# Fitting a nanobody to a helix and its neighboring loop

How does a binder grip a surface where hydrocarbon, positive charge and exposed backbone lie side by side? Covering a nonpolar group is usually favorable, but a polar group that loses its water needs a new partner. Our target, the R subunit of a type I restriction enzyme from Fibrobacteraceae, poses this problem along a helix and the loop that follows it.

Target sequence: MTKLDEILTANNFSNHDLVEMLPVNLNHKMVQKARLGKKPVPKHTQDLILQALNKLLLQNAAEVEGKVAKQYKRVEVFGNDEVASA

Starting nanobody: EVQLVESGGGLVQPGGSLTLSCAASGSTISSLVMAWYRQAPGKKRELVAGIWINGSLLYMDSVKGRFTISRDNAKNSVYLQMNSLRAEDTAVYYCTAVDNDPGTSDPKQYWGQGTLVTVSS

Residues are numbered sequentially along each chain, without an antibody numbering scheme. The nanobody's framework and CDR2 face the target's helix, from Gln51 to Ala62, while CDR1 and CDR3 meet the loop, from Lys67 to Gln71. All structures and binding effects here are computed, and none is measured in a laboratory. Each mutant is made from and compared with the current lead, initially the starting nanobody.

## 1. A35L

Binder Ala35, in CDR1, only grazes target Leu58. What happens when A35L enlarges it?

Result: A large predicted loss. No reliable binding pose emerges, perhaps because a space that accepts a methyl group cannot hold leucine. Ala35 stays.

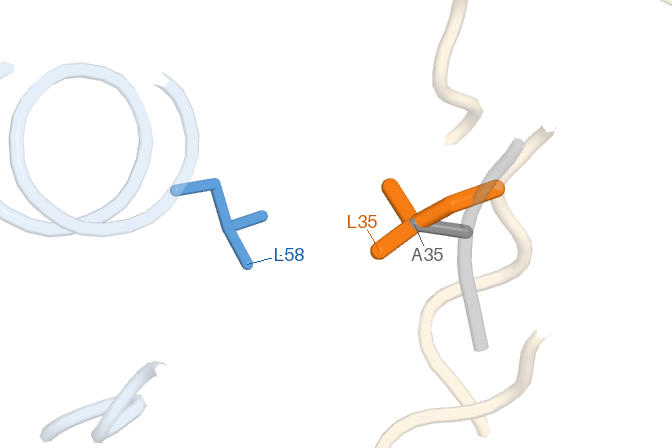
A35L beside target Leu58, with the old side chain gray, the new one orange and the target blue. The close-ups each come from a single predicted structure, whose polar contacts are dashed; some don't hold up in repeat predictions, and the text doesn't count them.

## 2. V33T

Binder Val33, also in CDR1, rests against target Gln71. What does V33T do by trading a methyl for a hydroxyl?

Result: A predicted gain, and this mutant becomes the current lead. Thr33 still meets Gln71, with no new hydrogen bond to the target. A more polar side chain of similar shape may be a better neighbor for the amide.

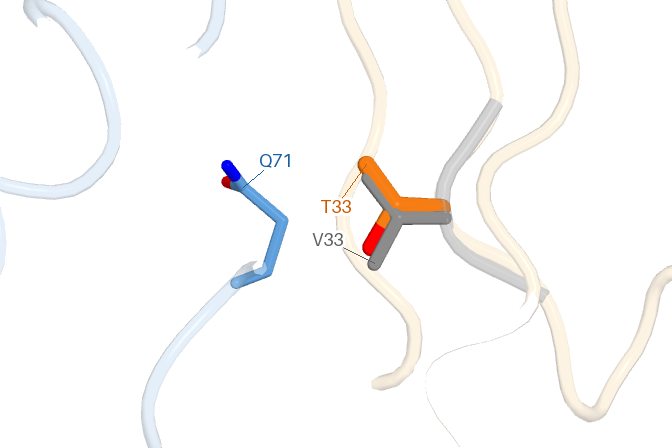
V33T beside target Gln71.

## 3. T33N and L58D

Binder Thr33 touches target Gln71, and the binder's own Leu58, in CDR2, lies against target Lys55. How do T33N and L58D fare?

Result: They are predicted to impair binding severely, and neither is kept. Aspartate might seem a natural partner for lysine, but no dependable pose is found. Lost packing along the lysine's hydrocarbon stem could be responsible, as could the change at position 33.

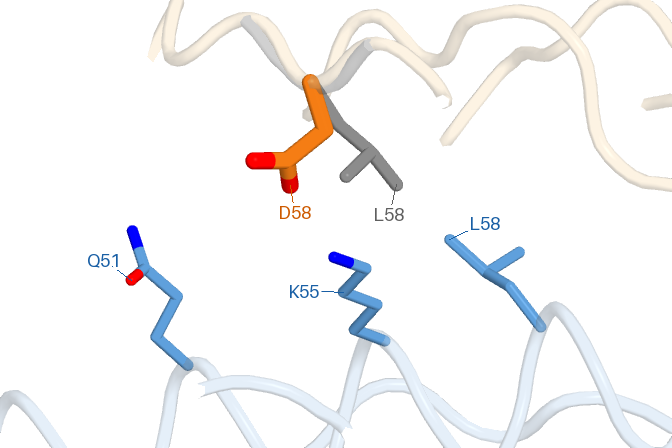
L58D laid onto the earlier design's pose, near target Gln51, Lys55 and Leu58.

## 4. P107M and Q109I

In the binder's CDR3, Pro107 contacts target Lys70, while Gln109 touches target Val68 and hydrogen-bonds to the Ala69 backbone. What follows from P107M and Q109I?

Result: A large predicted loss leaves the current lead in place. The complex cannot be modelled with confidence. The pair removes both a backbone restraint and a hydrogen-bonding group, and either might matter.

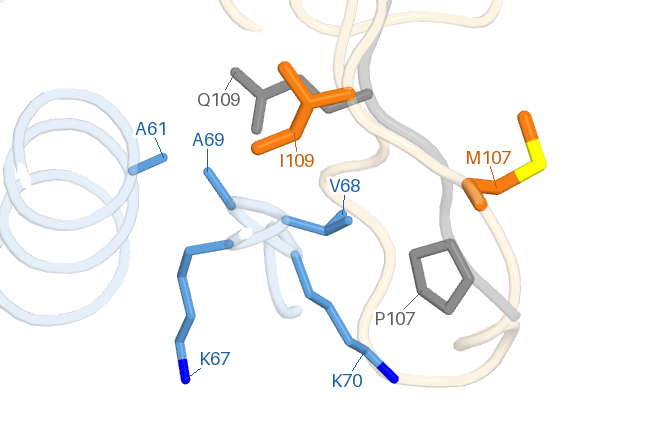
P107M and Q109I superimposed on the earlier pose, near target Val68, Ala69 and Lys70.

## 5. T33N and Q109I

Binder Thr33 meets target Gln71, and binder Gln109 meets Val68 and Ala69 in the same target loop. What if T33N and Q109I come together?

Result: Predicted binding falls sharply, and both are dropped. With no trustworthy pose, and neither substitution tested alone, we cannot divide the blame.

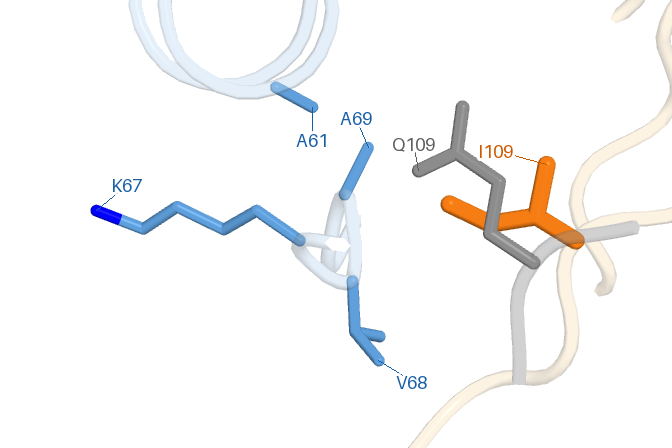
Q109I near target Ala61, Lys67, Val68 and Ala69.

## 6. I53S and L58F

In CDR2, binder Ile53 has no lasting target contact, while binder Leu58 leans on target Lys55. What should we expect of I53S with L58F?

Result: Predicted binding is about unchanged, so the current lead stands. Phe58 reaches both Lys55 and Leu58 of the target, Ser53 remains out of steady contact, and binder Trp52 loses its hydrogen bond to target Gln71. Added packing and the lost bond may roughly cancel.

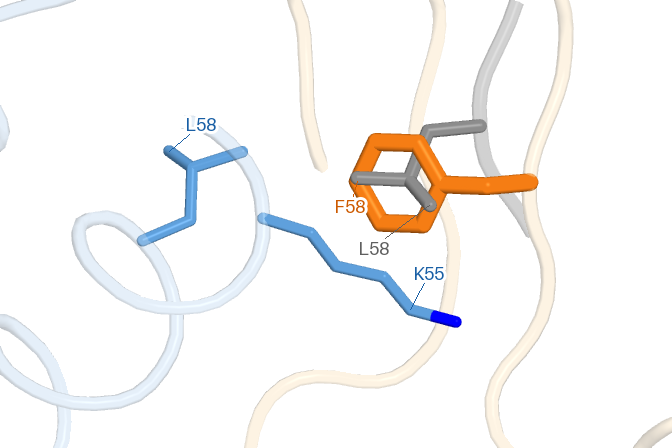
L58F against target Lys55 and Leu58.

## 7. V98L and P107K

Binder Val98, in CDR3, sits against target Ala69, and binder Pro107 against target Lys70. How does the interface respond to V98L and P107K?

Result: The predicted loss is large, and the mutant is set aside without a convincing pose. Leucine may crowd the target loop, or the new lysine may loosen CDR3 and repel Lys70.

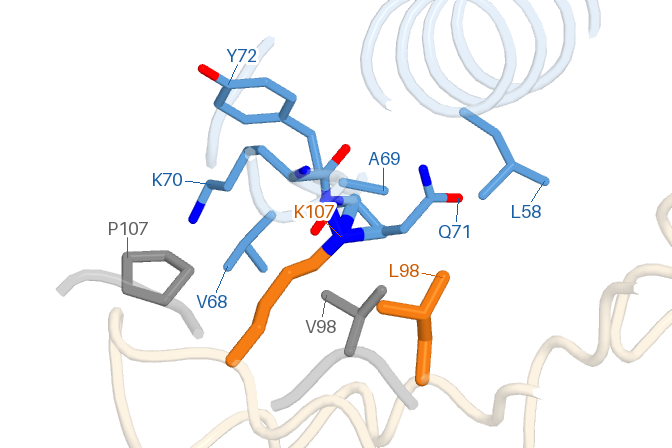
V98L and P107K beside target Leu58 and Val68 through Tyr72.

## 8. L58I and N100R

Binder Leu58 touches target Lys55. Binder Asn100, in CDR3, nestles against target Gln71 and hydrogen-bonds to its backbone. What comes of L58I with N100R?

Result: The pair is predicted to impair binding greatly and is discarded. Its placement on the target is uncertain. Arginine is probably too long to reproduce asparagine's backbone bond, though isoleucine's different branching could also contribute.

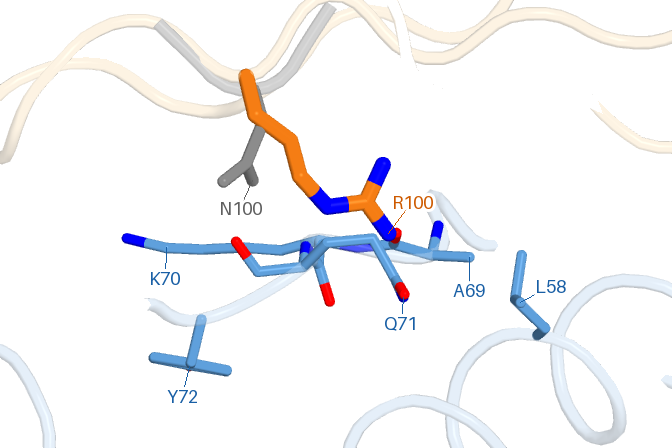
N100R laid onto the earlier pose, near target Ala69 through Tyr72.

## 9. N100Q

N100Q keeps the amide with which binder Asn100 bonds to the target's Gln71 backbone, but adds one methylene. Does that matter?

Result: A predicted loss, so Asn100 stays. Gln100 still touches Gln71, but the hydrogen bond is gone. This single substitution suggests that the amide must sit at a particular distance from the binder's backbone.

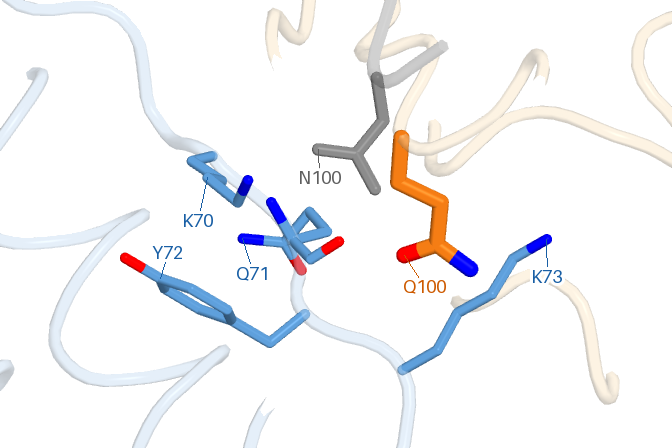
N100Q beside target Lys70 through Lys73.

## 10. T33R and N100D

Binder Thr33 and Asn100 both contact target Gln71. What happens when T33R and N100D give them opposite charges?

Result: A large predicted loss, with no reliable pose, and neither is retained. Arginine may be too bulky here, and aspartate, although shaped like asparagine, has no side-chain hydrogen to donate to a bond.

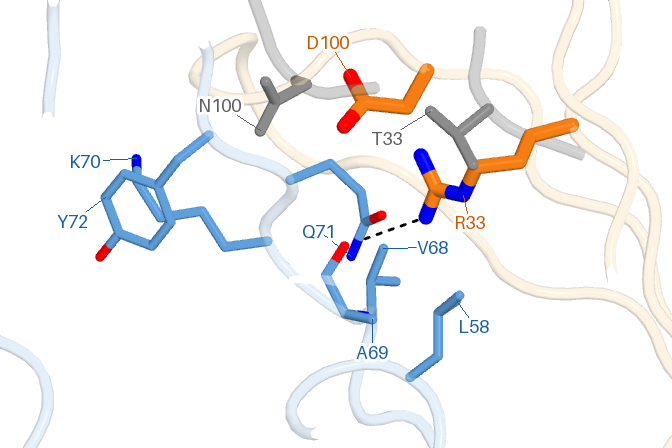
T33R and N100D around target Gln71 and its neighbors.

## 11. T33Q and P107E

Binder Thr33 lies by target Gln71, and binder Pro107 by target Lys70. How do a longer amide and an acid, T33Q and P107E, suit these neighbors?

Result: They are predicted to impair binding heavily, and the current lead remains. The pose is too uncertain to show a salt bridge. Any attraction to Lys70 may be outweighed by losing proline's rigidity or threonine's compact fit.

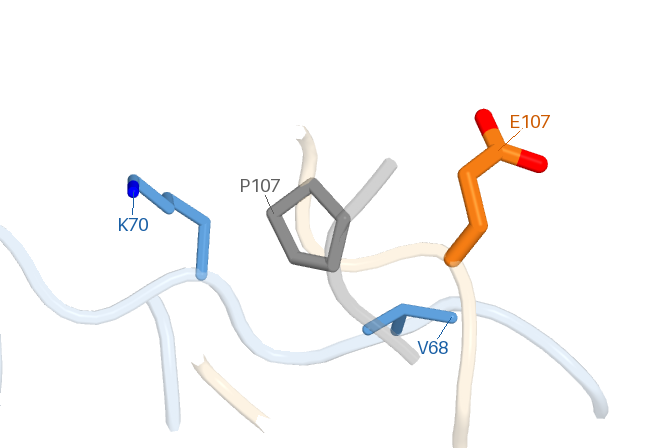
P107E near target Val68 and Lys70.

## 12. W52F and L58F

Binder Trp52, in CDR2, contacts target Asn54, Leu58 and Gln71, hydrogen-bonding to the last. Binder Leu58 touches target Lys55. What do W52F and L58F do together?

Result: A predicted gain makes this the current lead. Phe52 gives up the hydrogen bond and lies along target Gln51, Asn54 and Lys55, while Phe58 covers target Lys55 and Leu58. L58F brings no net gain in mutant 6, so the smaller ring at position 52 may fit the helix better, or the two rings may work as a pair.

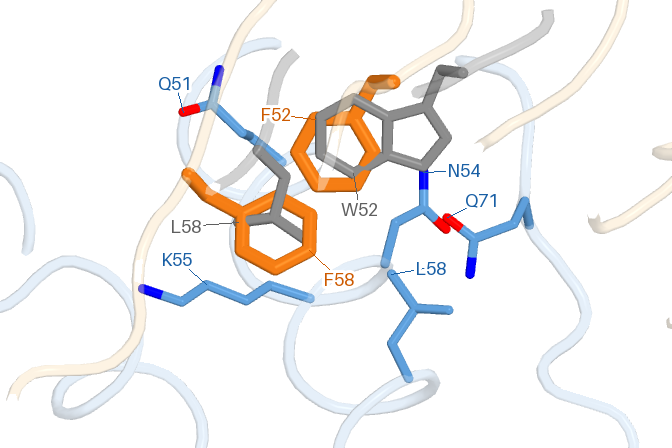
W52F and L58F with target Gln51, Asn54, Lys55, Leu58 and Gln71.

## 13. T33W and Q109I

Binder Thr33 still touches target Gln71, and binder Gln109 still holds target Val68 and the Ala69 backbone. What about the more hydrophobic T33W and Q109I?

Result: The predicted loss is large, and both are rejected. No credible pose emerges. Tryptophan may overfill position 33. Isoleucine at 109 is suspect too, having appeared in three such mutants, though always with another substitution.

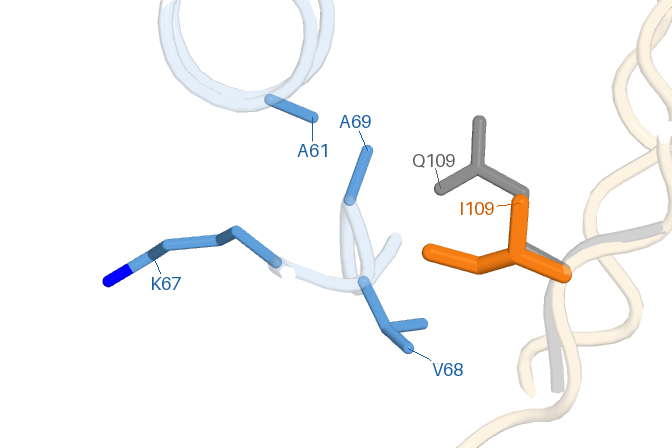
Q109I overlaid on the earlier pose, near target Ala61, Val68 and Ala69.

## 14. I53V and Q109M

Binder Ile53 makes no steady target contact, whereas Gln109 touches target Val68 and bonds to the Ala69 backbone. Where do I53V and Q109M take us?

Result: The pair is predicted to improve binding, and both enter the current lead. Val53 likewise has no lasting contact. Met109 loses the hydrogen bond but fits against target Ala61, Val68 and Ala69. Its flexible, unbranched chain may reach into this nonpolar patch in a way isoleucine cannot, although this mutant alone cannot assign the credit.

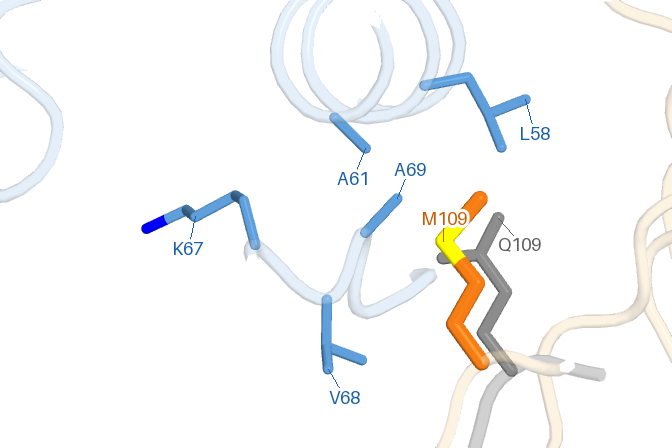
Q109M among target Ala61, Val68 and Ala69.

## 15. T33S and N100Y

Binder Thr33 and Asn100 flank target Gln71, with Asn100 bonded to its backbone. What if T33S shrinks one while N100Y enlarges the other?

Result: A large predicted loss, and neither goes forward. Ser33 still touches Gln71, and Tyr100 contacts target Gln71 and Lys73 without the backbone bond. The wider reach apparently fails to repay that bond, though serine may share the blame.

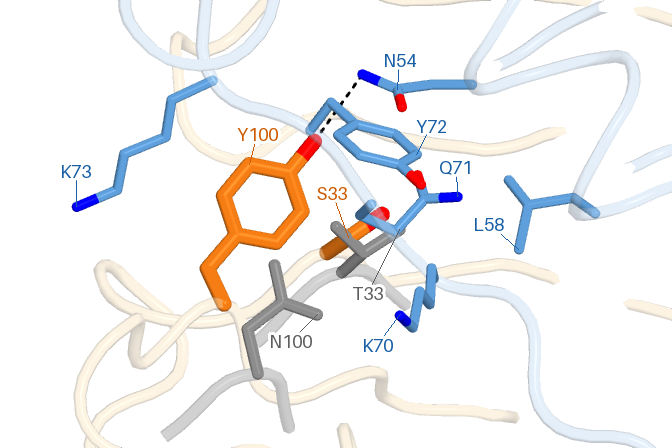
N100Y and T33S near target Lys70 through Lys73.

## 16. F52W and M109Q

Binder Phe52 lines target Gln51, Asn54 and Lys55, and binder Met109 meets target Ala61, Val68 and Ala69. What happens when F52W and M109Q restore the original residues?

Result: The reversal is predicted to impair binding strongly, so the current lead holds. Trp52 keeps the helix contacts and bonds to target Gln71 again. Gln109 regains its Ala69 backbone bond but no longer reaches Ala61. At these positions, nonpolar fit seems to be worth more than hydrogen bonds.

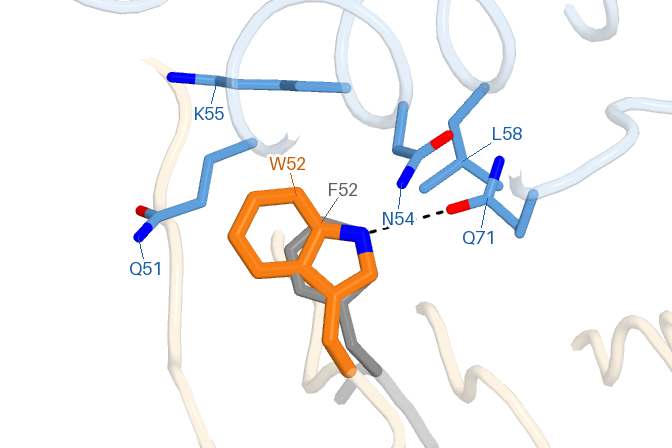
F52W with target Gln51, Asn54, Lys55 and Gln71.

## 17. T33S and P107L

Binder Thr33 rests on target Gln71, and binder Pro107 on target Lys70. How do T33S and P107L compare?

Result: A predicted loss, and both are left behind. Leu107 touches target Val68 as well as Lys70, but Ser33 only brushes Gln71, and binder Val98 and Met109 lose contact with target Ala69. Replacing proline may shift CDR3, and threonine's missing methyl may also count.

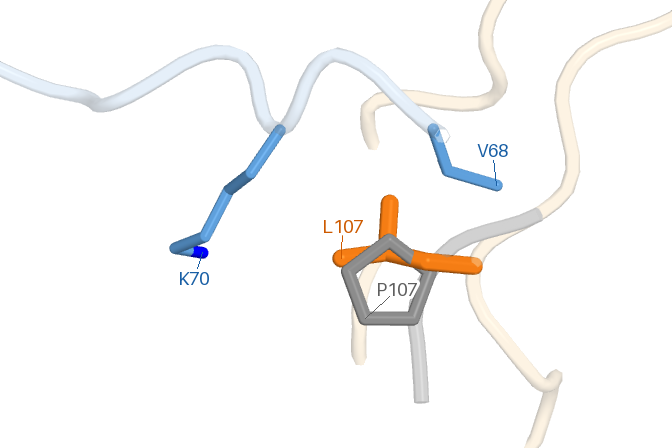
P107L beside target Val68 and Lys70.

## 18. M109Q

Binder Met109 spans target Ala61, Val68 and Ala69. What does M109Q do on its own?

Result: It is predicted to impair binding, and Met109 stays. Gln109 touches Val68 and bonds to the Ala69 backbone, and binder Asp101 gains a salt bridge to target Lys73, yet these apparently cannot replace methionine's packing. This isolates a benefit of Met109. The larger loss in mutant 16 suggests that Phe52 contributes as well.

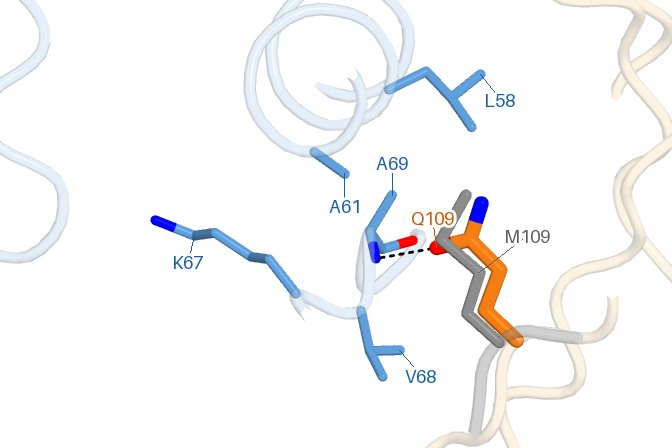
M109Q among target Ala61, Val68 and Ala69.

## 19. N100L and P107L

Binder Asn100 bonds to the target's Gln71 backbone, and binder Pro107 touches target Lys70. What follows when N100L and P107L put leucine at both?

Result: A large predicted loss, leaving the current lead unchanged. Leu107 contacts target Lys70 and Gln71, but Leu100 has no steady partner, and binder Val98 loses target Ala69. Leucine's side chain cannot hydrogen-bond, so CDR3 probably loses an anchor along with proline's restraint.

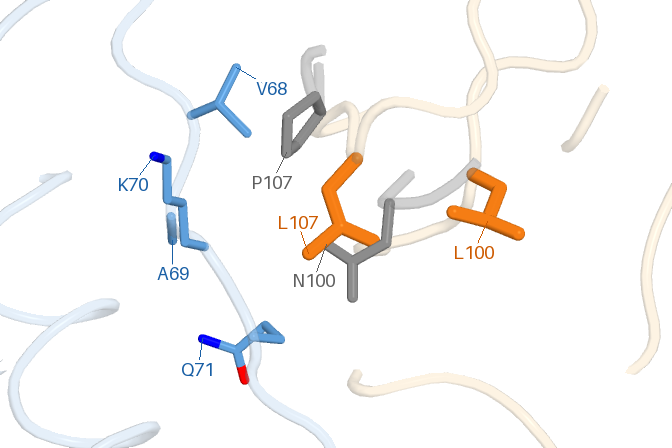
P107L and N100L beside target Val68 through Gln71.

## What does this target want?

The best design overall is mutant 14, carrying V33T, W52F, I53V, L58F and Q109M. It shows a large predicted gain over the start, and its interface is modelled with confidence.

Final nanobody: EVQLVESGGGLVQPGGSLTLSCAASGSTISSLTMAWYRQAPGKKRELVAGIFVNGSLFYMDSVKGRFTISRDNAKNSVYLQMNSLRAEDTAVYYCTAVDNDPGTSDPKMYWGQGTLVTVSS

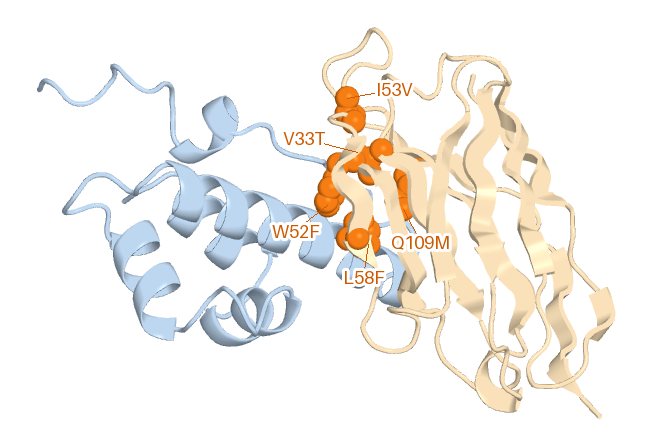
The whole final complex, with the target pale blue, the binder pale orange and side chains that differ from the start as orange spheres.

Along the target's helix, the predictions favor nonpolar cover, with binder Phe52 and Phe58 around target Lys55. The binder's framework supports them through residues never varied here: Met60 meets target Lys55, Leu47 meets target Leu58 and Gln59, and Tyr37 touches target Leu58 and Ala62 while bonding to the Leu58 backbone. Between helix and loop, they favor a flexible methionine at binder position 109 over glutamine, despite glutamine's hydrogen bond.

Along the target's loop, they favor compact binder residues: Thr33 beside target Gln71, Asn100 bonded to that residue's backbone, Val98 against target Ala69 and Gln71, and Pro107 against target Lys70.

They disfavor leucine at binder position 35 and even a slightly longer amide at 100. With less certainty, since the evidence comes from paired substitutions, they also argue against bulk at 33, isoleucine at 109, replacing Pro107 and adding charges at the interface.